Biochemist: The target is a winged helix-turn-helix domain-containing protein from an unclassified Polynucleobacter, possibly just one domain of it. The site covers helical surfaces and a short loop, and the binder is an antibody Fv, numbered sequentially along each chain.

Target: MQKNNRTSLGGGPLLNYARIFRVLGQESRLEVLNLIYLSGEDGIKPKEIIGKLGVDGGTLHFHLDRLRAFNLIVTKAGDPRGIYYPNNSALMELAGFFAPIQAEDKRDIALAA

Starting design: VH: EVQLQESGPSLVKPSQTLSLTCSVTGDSVTSNSGSWIRKFPGNKLEYMGYISISGGTYYHPSLKSRISITRDTSKNQYYLQLNSVTTEDTATYYCARNALEYWGQGTSVTVSS VL: DIVLTQSPATLSVTPGDSVSLSCRASQSISDYLHWYQQKSHESPRLLIKYADELESGIPSRFSGSGSGTDFTLSINSVETEDFGMYFCQQNYSGPHTFGGGTKLEIK

Predicted structure:
């Protein structure tokens, strides 16, 4: 458990992770996510993703909608340019799910139960 | 400046394999996807497929059983292989970047006994 | 497969005329519609991407409009170098498809 943050990426703990893993368990959607995360603070537009991956626009927007619904990517409010950005806090929470459990984390898990 | 150049045989016999090369300058084959398109007599264009920056491929369903798109990153080339050709495969063949912003000059291929 | 129907098949005009070319999709493709010009013995040249975005280096007399199923390429004051074939192409749904083309020819 990543300290007190392992319990959720926007919902109940283990059920939400299972749903996130199902979303990420498709190769082409994972390619889209990876490209967005590699774009960093600059972000990336759907047409740039299409140019790099070759995926059709309808499939791409379906993937983007699913990734955004699970809070794995974001857009900036009020920006009409359609730029997609990583959600770094979601990435860190997901990475923490797999982190080795420390002695102090073990105590925290026991107290939460 | 990105440039693409197709090369290969201009005449292929029925039932043989058509093999074409696309040489790319000004950009890496790993920086964008590559596509193959053909134009039949009578000005009909057909999108044949692509290879993504990760090496994944997409093929037109009607060609899927006999098409292969590959690349060589050290030579900076894309390849098209089309097996078991018939006279209906007679066309001008183009390579392009997947957004179809840059096209090669095209190579005319005749399939004839 | 998404079918793109271009009309008219042939358009005969005098230089200086303004024209519109139609592309109709068999189902909605949002704005994932692109326009190409191909002159004799040349490769296709991208004119308009995503229905209305003029490609860099393309003269401003070209413009595009539409969304969903109905799309238009407009040429304001046709010039002699504009004669040739015009194709629409969609990349909204696989397989990606092209329209049958419109031939723009001198009257």
């Amino acid at each position: 458990m990543q300290k007190n943050n392992r319990t959720s990426l926007g919902g109940g703990p283990l059920l939400n992770y299972a749903r996130i893993f199902r979303v990420l368990g498709q190769e082409s959607r994972l390619e889209v996510l990876n490209l967005i995360y590699l774009s960093g603070e600059d972000g990336i537009k759907p047409k740039e993703i299409i140019g790099k991956l070759g995926v059709d626009g309808g499939t791409l927007h379906f993937h983007l909608d699913r990734l955004r619904a699970f809070n794995l990517i974001v857009t900036k409010a009020g920006d009409p340019r359609g730029i997609y950005y990583p959600n770094n806090s979601a990435l860190m929470e997901l990475a923490g799910f797999f982190a080795p459990i420390q002695a102090e984390d073990k105590r925290d898990i026991a107290l939460a139960a | 400046e990105v440039q693409l150049q197709e090369s290969g045989p201009s005449l292929v016999k029925p039932s043989q394999t058509l093999s074409l090369t696309c040489s790319v300058t000004g950009d890496s084959v790993t920086s964008n996807s590559g596509s193959w398109i053909r134009k039949f007599p009578g000005n009909k264009l057909e999108y044949m497929g692509y290879i993504s920056i990760s090496g994944g491929t997409y093929y037109h369903p009607s060609l899927k059983s006999r098409i292969s798109i590959t690349r060589d990153t050290s030579k900076n080339q894309y390849y098209l292989q089309l097996n078991s050709v018939t006279t209906e495969d007679t066309a001008t063949y183009y390579c392009a970047r997947n957004a179809l912003e840059y096209w090669g000059q095209g190579t005319s291929v005749t399939v004839s006994s | 497969d998404i079918v793109l129907t271009q009309s008219p098949a042939t358009l005969s005009v005098t230089p200086g005329d303004s024209v519109s070319l139609s592309c109709r999709a068999s189902q909605s493709i949002s704005d994932y519609l692109h326009w190409y010009q191909q002159k004799s013995h040349e490769s296709p040249r991208l004119l308009i991407k995503y229905a209305d975005e003029l490609e860099s280096g393309i003269p401003s007399r070209f413009s595009g409009s539409g969304s969903g199923t109905d799309f238009t390429l407009s040429i304001n004051s046709v010039e002699t170098e504009d004669f040739g074939m015009y194709f629409c192409q969609q990349n909204y749904s696989g397989p990606h498809t092209f329209g049958g083309g419109t031939k723009l020819e001198i009257k």

How do they meet?

Structural biologist: Every structure and outcome here is predicted, and none comes from a binding measurement. I label binder residues heavy or light; the others are the target's. Heavy Tyr50 and heavy Asn98 lie against Gly54 in the loop, heavy Ile53 touches Leu53, and heavy Ser54 hydrogen-bonds to Glu31. The light chain covers Lys47, Ile50, Asp56, Gly57, Gly58 and His61. Each variant is compared with its parent, the best design so far.

Biochemist: What does heavy Y50F do?

Structural biologist: It ranks lower, so the parent stays. Heavy Tyr50 rests on Gly54, and phenylalanine removes only its hydroxyl. That group may matter, but the variant has no reliable pose to show why.

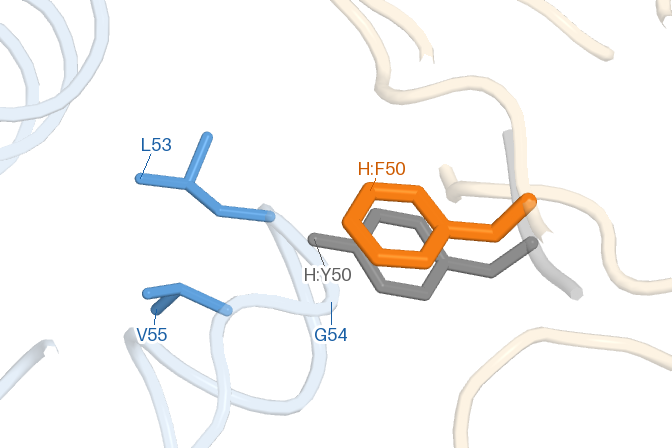
Heavy Y50F near target Leu53, Gly54 and Val55, with the old side chain gray, the new one orange and target residues blue. Here and below, any dashes link polar atoms that lie close in one sampled model; some don't hold up in repeat predictions, and the text doesn't count them.

Biochemist: And light S93A?

Structural biologist: It is predicted to be tolerated, with no gain, and is not kept. Serine and alanine both merely graze Asp56, so the hydroxyl seems to contribute little.

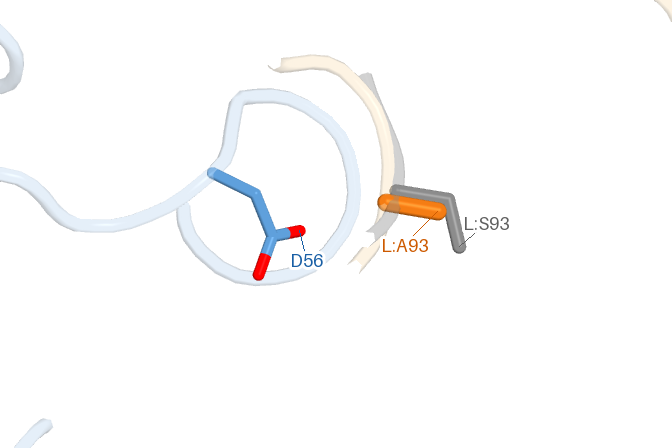
Light S93A beside target Asp56.

Biochemist: What about heavy S52F + heavy A99H?

Structural biologist: The calculation strongly disfavors the pair, and it is dropped. Heavy Ser52 sits just within reach of Glu31 and Leu53, and heavy Ala99 of Gly51. Rings may crowd these spots, but the variant cannot be placed confidently, and neither mutation can be blamed alone.

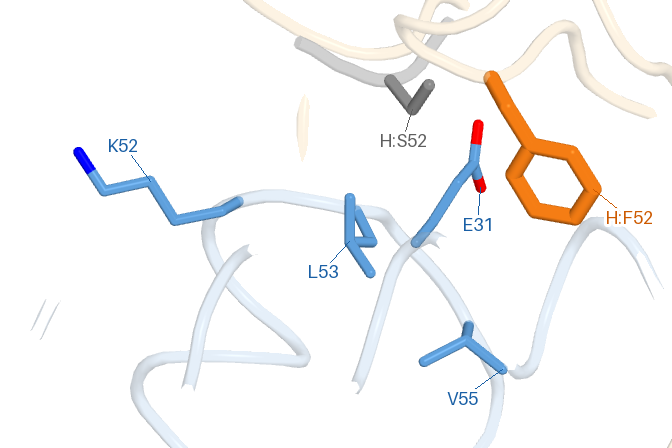
Heavy S52F among target Glu31, Lys52, Leu53 and Val55.

Biochemist: How does heavy S52N + light G94S fare?

Structural biologist: It ranks higher and becomes the parent. Both old residues make only marginal contact. Heavy Asn52 now hydrogen-bonds to Glu31 and the Leu53 backbone while resting against Leu53, and light Ser94 hydrogen-bonds to Asp56. Neutral donors suit these carboxylates, though the mutations' shares of the gain are not separated.

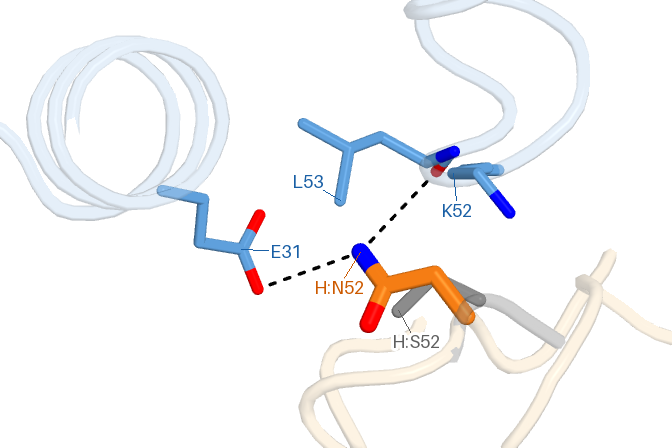
Heavy S52N with target Glu31, Lys52 and Leu53.

Biochemist: What happens with light N91Y?

Structural biologist: It is predicted to weaken binding, so light Asn91 stays. Tyrosine keeps the main-chain hydrogen bond with Gly57 and adds packing against Ile50 and Asp56. Both it and heavy Tyr50 also gain bonds to the Gly54 backbone. These added contacts do not explain the loss.

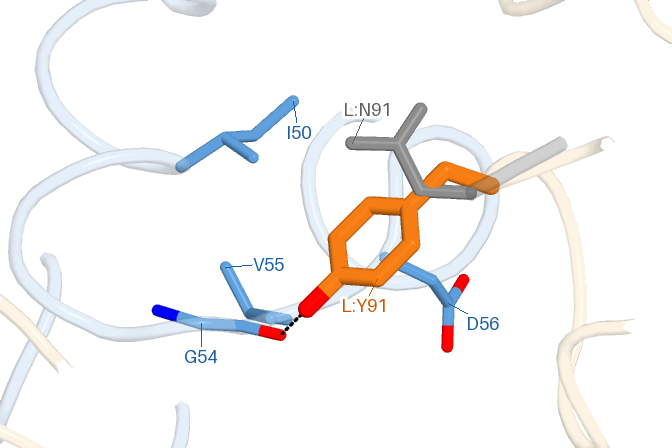
Light N91Y near target Ile50, Gly54, Val55 and Asp56.

Biochemist: And heavy I53P + light N91V?

Structural biologist: This variant ranks far lower and is discarded. In the parent, heavy Ile53 lies against Lys52 and Leu53 and bonds backbone to backbone with Lys52, as light Asn91 does with Gly57. Proline or the branched valine could distort those main chains, but the new pose is too uncertain to tell.

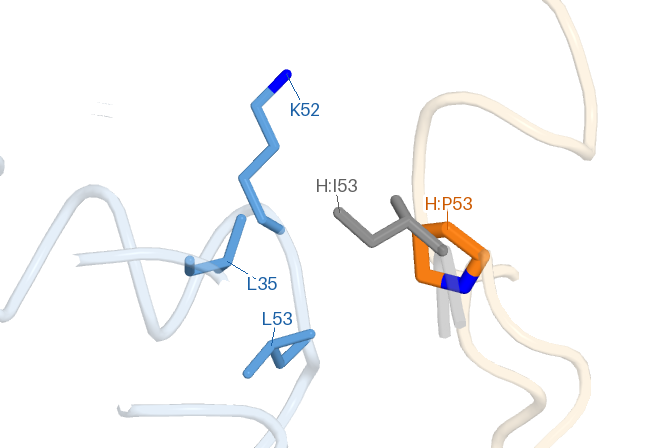
Heavy I53P with target Leu35, Lys52 and Leu53.

Biochemist: What comes of light Y50F + light S93R?

Structural biologist: The ranking hardly moves, and the parent is retained. Light Phe50 leans on Lys47 as the tyrosine does, suggesting that the ring is enough there. Light Arg93 could in principle pair with Asp56, yet only brushes it, like the serine.

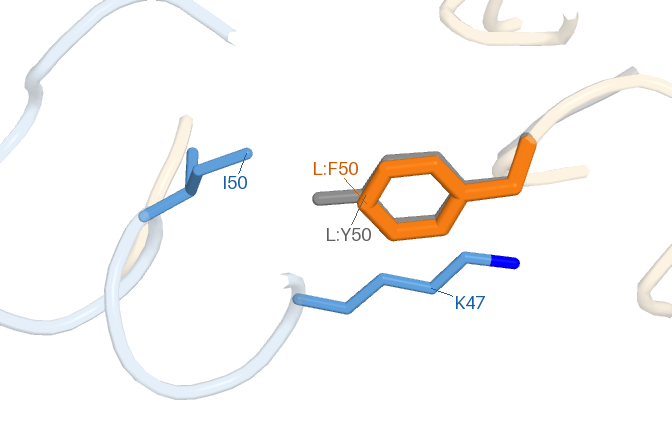
Light Y50F beside target Lys47 and Ile50.

Biochemist: How about heavy S33D + heavy G56Y?

Structural biologist: Together they are predicted to be very damaging, and neither is kept. Heavy Ser33 skims the stretch from Gly51 to Gly54, and heavy Gly56 skims Glu31. A carboxylate might sit badly near backbone carbonyls, or tyrosine might lack room; without a dependable pose, both are guesses.

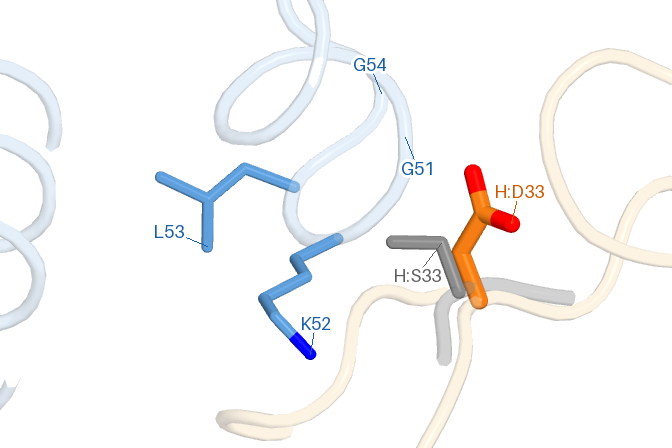
Heavy S33D along target Gly51, Lys52, Leu53 and Gly54.

Biochemist: What does light S94Q do?

Structural biologist: It is disfavored by the calculation, so light Ser94 remains. Glutamine touches Asp56 but loses the hydrogen bond. Light Tyr32 also loses its contact with His61, although heavy Tyr50 gains a bond to the Gly54 backbone. The shorter donor probably fits the distance to Asp56 better.

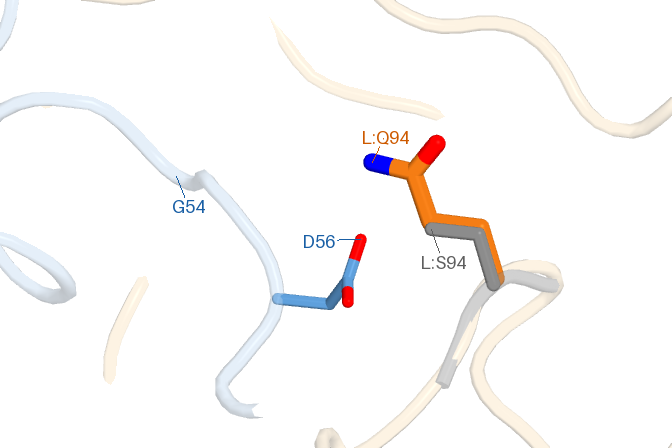
Light S94Q near target Gly54 and Asp56.

Biochemist: And light Y32L?

Structural biologist: Binding is predicted to weaken greatly, and the tyrosine stays. Light Tyr32 spreads over Ile50, Gly57 and His61 and hydrogen-bonds to that histidine. Leucine has neither the flat ring nor the hydroxyl, a plausible cause, though its own placement is unresolved.

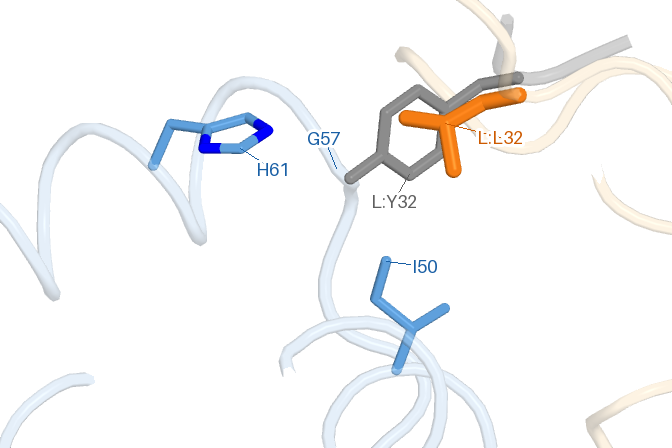
Light Y32L with target Ile50, Gly57 and His61.

Biochemist: Where does heavy N52T land?

Structural biologist: It ranks lower and is set aside. Threonine still bonds to Glu31 but gives up asparagine's packing and backbone bond at Leu53, while heavy Ser31 and heavy Ile53 let go of Lys52. New bonds from heavy Ser33 to Leu53 and heavy Ser54 to Glu27 apparently do not compensate. Asparagine's longer reach may let it bridge Glu31 and Leu53.

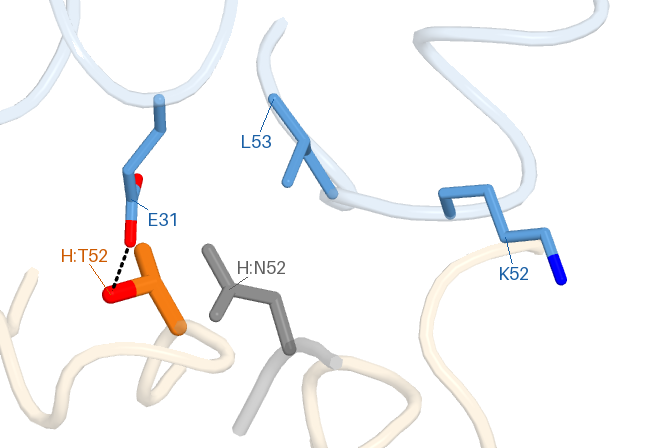
Heavy N52T beside target Glu31, Lys52 and Leu53.

Biochemist: What about heavy N32Y?

Structural biologist: The calculation favors it, making it the parent. Heavy Asn32 scarcely reaches Gly51 and Lys52, whereas tyrosine lies across both and Glu48, and hydrogen-bonds to Glu48. Glycine leaves the helix surface open, which likely gives the ring a place to settle with its hydroxyl near the carboxylate.

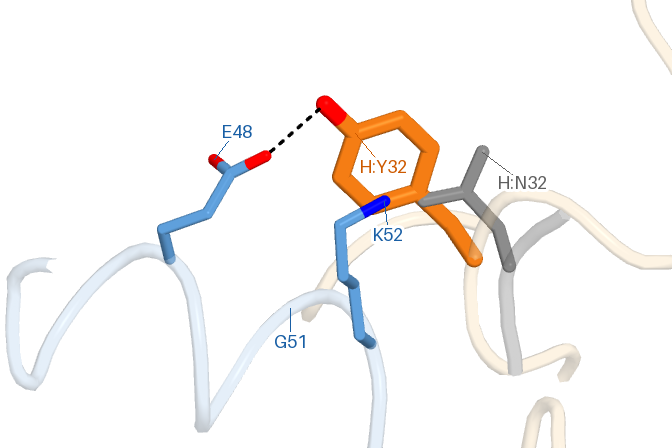
Heavy N32Y with target Glu48, Gly51 and Lys52.

Biochemist: And heavy N52S + light H96S?

Structural biologist: That pair is predicted to be damaging and is not carried forward. Heavy Ser52 keeps the Glu31 bond and Leu53 packing but misses the Leu53 backbone bond, as threonine does. Light Ser96 loses the histidine's faint contact with Gly54 and Asp56, so either mutation could be responsible.

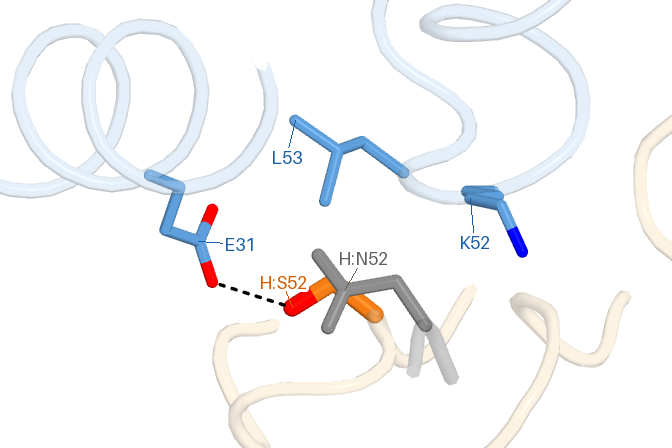
Heavy N52S near target Glu31, Lys52 and Leu53.

Biochemist: How does heavy G56S fare?

Structural biologist: It is predicted to strengthen binding and joins the parent. Glycine only approaches Glu31, while heavy Ser56 hydrogen-bonds to it. A small hydroxyl seems able to reach this acidic patch without needing much room.

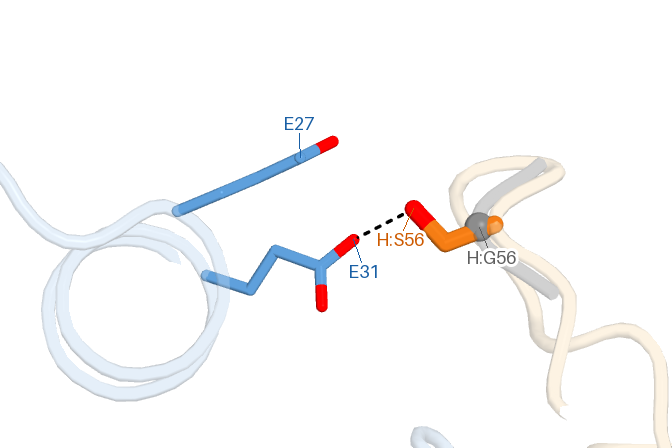
Heavy G56S beside target Glu27 and Glu31.

Biochemist: What happens with heavy Y32H + heavy I53L?

Structural biologist: It ranks far lower, leaving the parent unchanged. Heavy His32 retains Lys52 but loses Glu48 and Gly51. Heavy Leu53 still touches Lys52 and Leu53, without the main-chain bond to Lys52. Either loss might outweigh the bond that heavy Ser54 gains to Glu31.

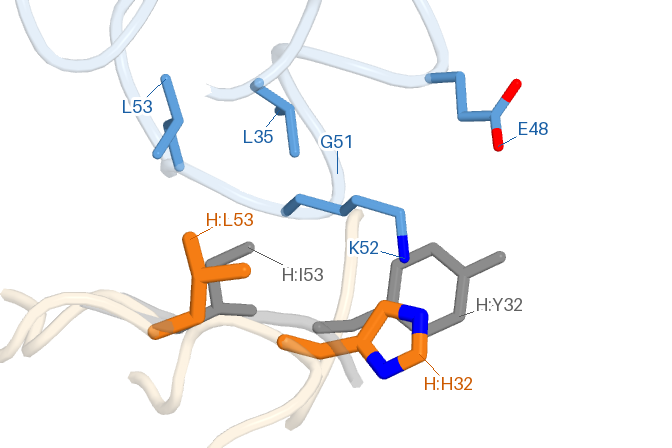
Heavy Y32H + heavy I53L among target Leu35, Glu48, Gly51, Lys52 and Leu53.

Biochemist: What does light S93A do in this parent?

Structural biologist: Again it ranks about level and is not adopted. Either side chain has only a glancing contact with Asp56.

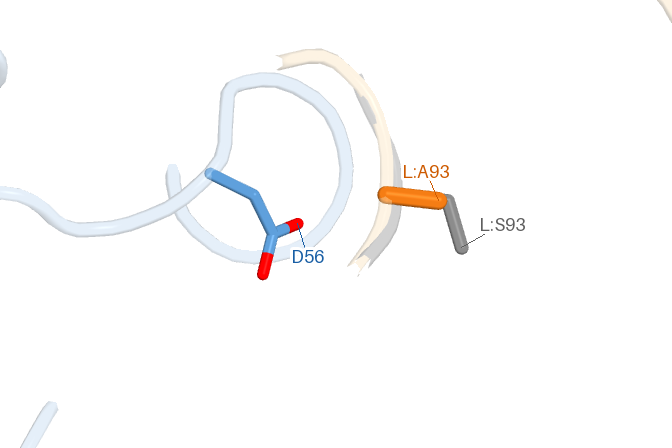
Light S93A next to target Asp56.

Biochemist: And heavy I53P + heavy S54A?

Structural biologist: The pair is strongly disfavored by the calculation and dropped. Heavy Pro53 preserves the packing but not the backbone bond with Lys52, and heavy Asn52 loses its bond to Leu53. Heavy Ala54, like the serine, hardly engages the target. Proline, rigid and lacking an amide hydrogen, is the likelier culprit, but no variant isolates it.

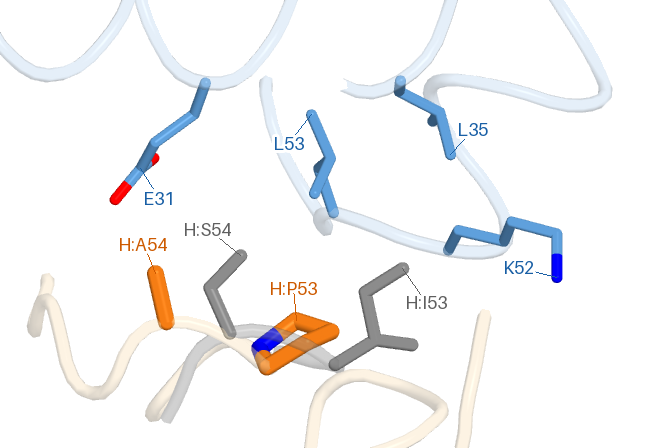
Heavy I53P + heavy S54A with target Glu31, Leu35, Lys52 and Leu53.

Biochemist: How about heavy S33A + heavy S54F?

Structural biologist: This is predicted to be advantageous, and both are kept. Heavy Ala33 gives up serine's side-chain bond to Gly51 but retains the main-chain bonds with Gly51 and Lys52. Where heavy Ser54 just grazes Glu31 and Leu53, phenylalanine nestles against Glu31, Asn34, Leu35, Leu38 and Leu53. Covering those leucines plausibly helps, although the alanine may contribute too.

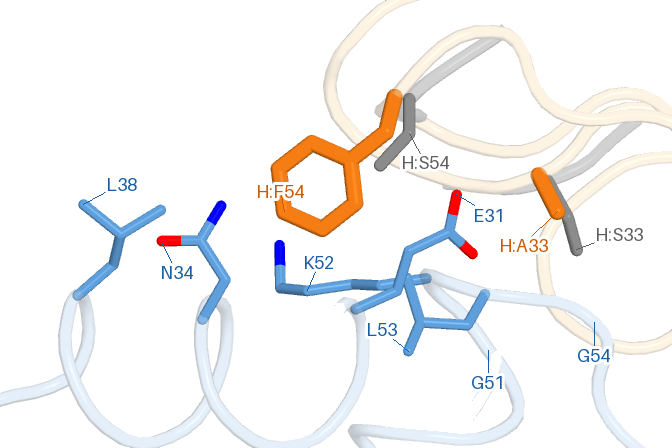
Heavy S33A + heavy S54F among target Glu31, Asn34, Leu38, Gly51, Lys52 and Leu53.

Biochemist: Which design is best overall?

Structural biologist: That last variant, which ranks far higher than the start and has a confidently predicted interface. It carries heavy N32Y + S33A + S52N + S54F + G56S and light G94S.

Final design: VH: EVQLQESGPSLVKPSQTLSLTCSVTGDSVTSYAGSWIRKFPGNKLEYMGYINIFGSTYYHPSLKSRISITRDTSKNQYYLQLNSVTTEDTATYYCARNALEYWGQGTSVTVSS VL: DIVLTQSPATLSVTPGDSVSLSCRASQSISDYLHWYQQKSHESPRLLIKYADELESGIPSRFSGSGSGTDFTLSINSVETEDFGMYFCQQNYSSPHTFGGGTKLEIK

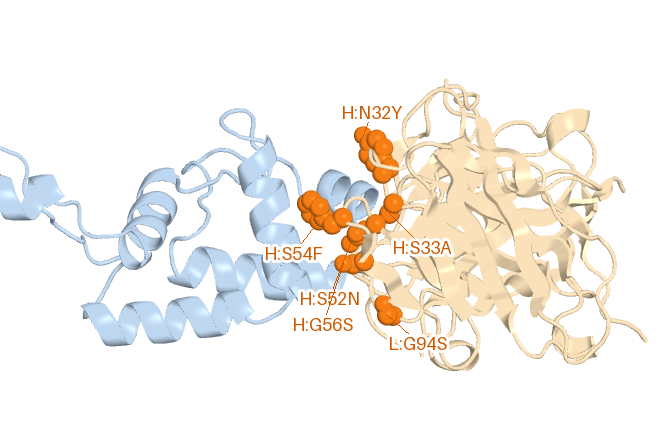
The final complex, with the target pale blue, the binder pale orange and side chains that differ from the start as orange spheres.

Biochemist: So what does this target want from a binder?

Structural biologist: The predictions favor aromatic rings on its helical surfaces: heavy Tyr32 over Glu48 and Gly51, light Tyr32 at Ile50 and His61, and probably heavy Phe54 on the leucine patch. At Glu27, Glu31 and Asp56 they favor compact, neutral donors, with heavy Ser56 reaching both glutamates, heavy Asn52 at Glu31 and light Ser94 at Asp56.

Main-chain bonds run from heavy Ala33 and heavy Ile53 to the Gly51–Lys52 stretch, and from light Asn91 and light Tyr92 to Gly57 and Gly58. Lys47 meets a ring at light position 50 and forms salt bridges with light Asp31 and light Glu53, though no variant probes those charges. Light position 93 appears permissive.

The calculations argue against removing the heavy Tyr50 hydroxyl, shortening heavy Asn52, or placing leucine at light 32, tyrosine at light 91 or glutamine at light 94. Replacing heavy Ile53 also looks risky, although that evidence comes only from paired mutations.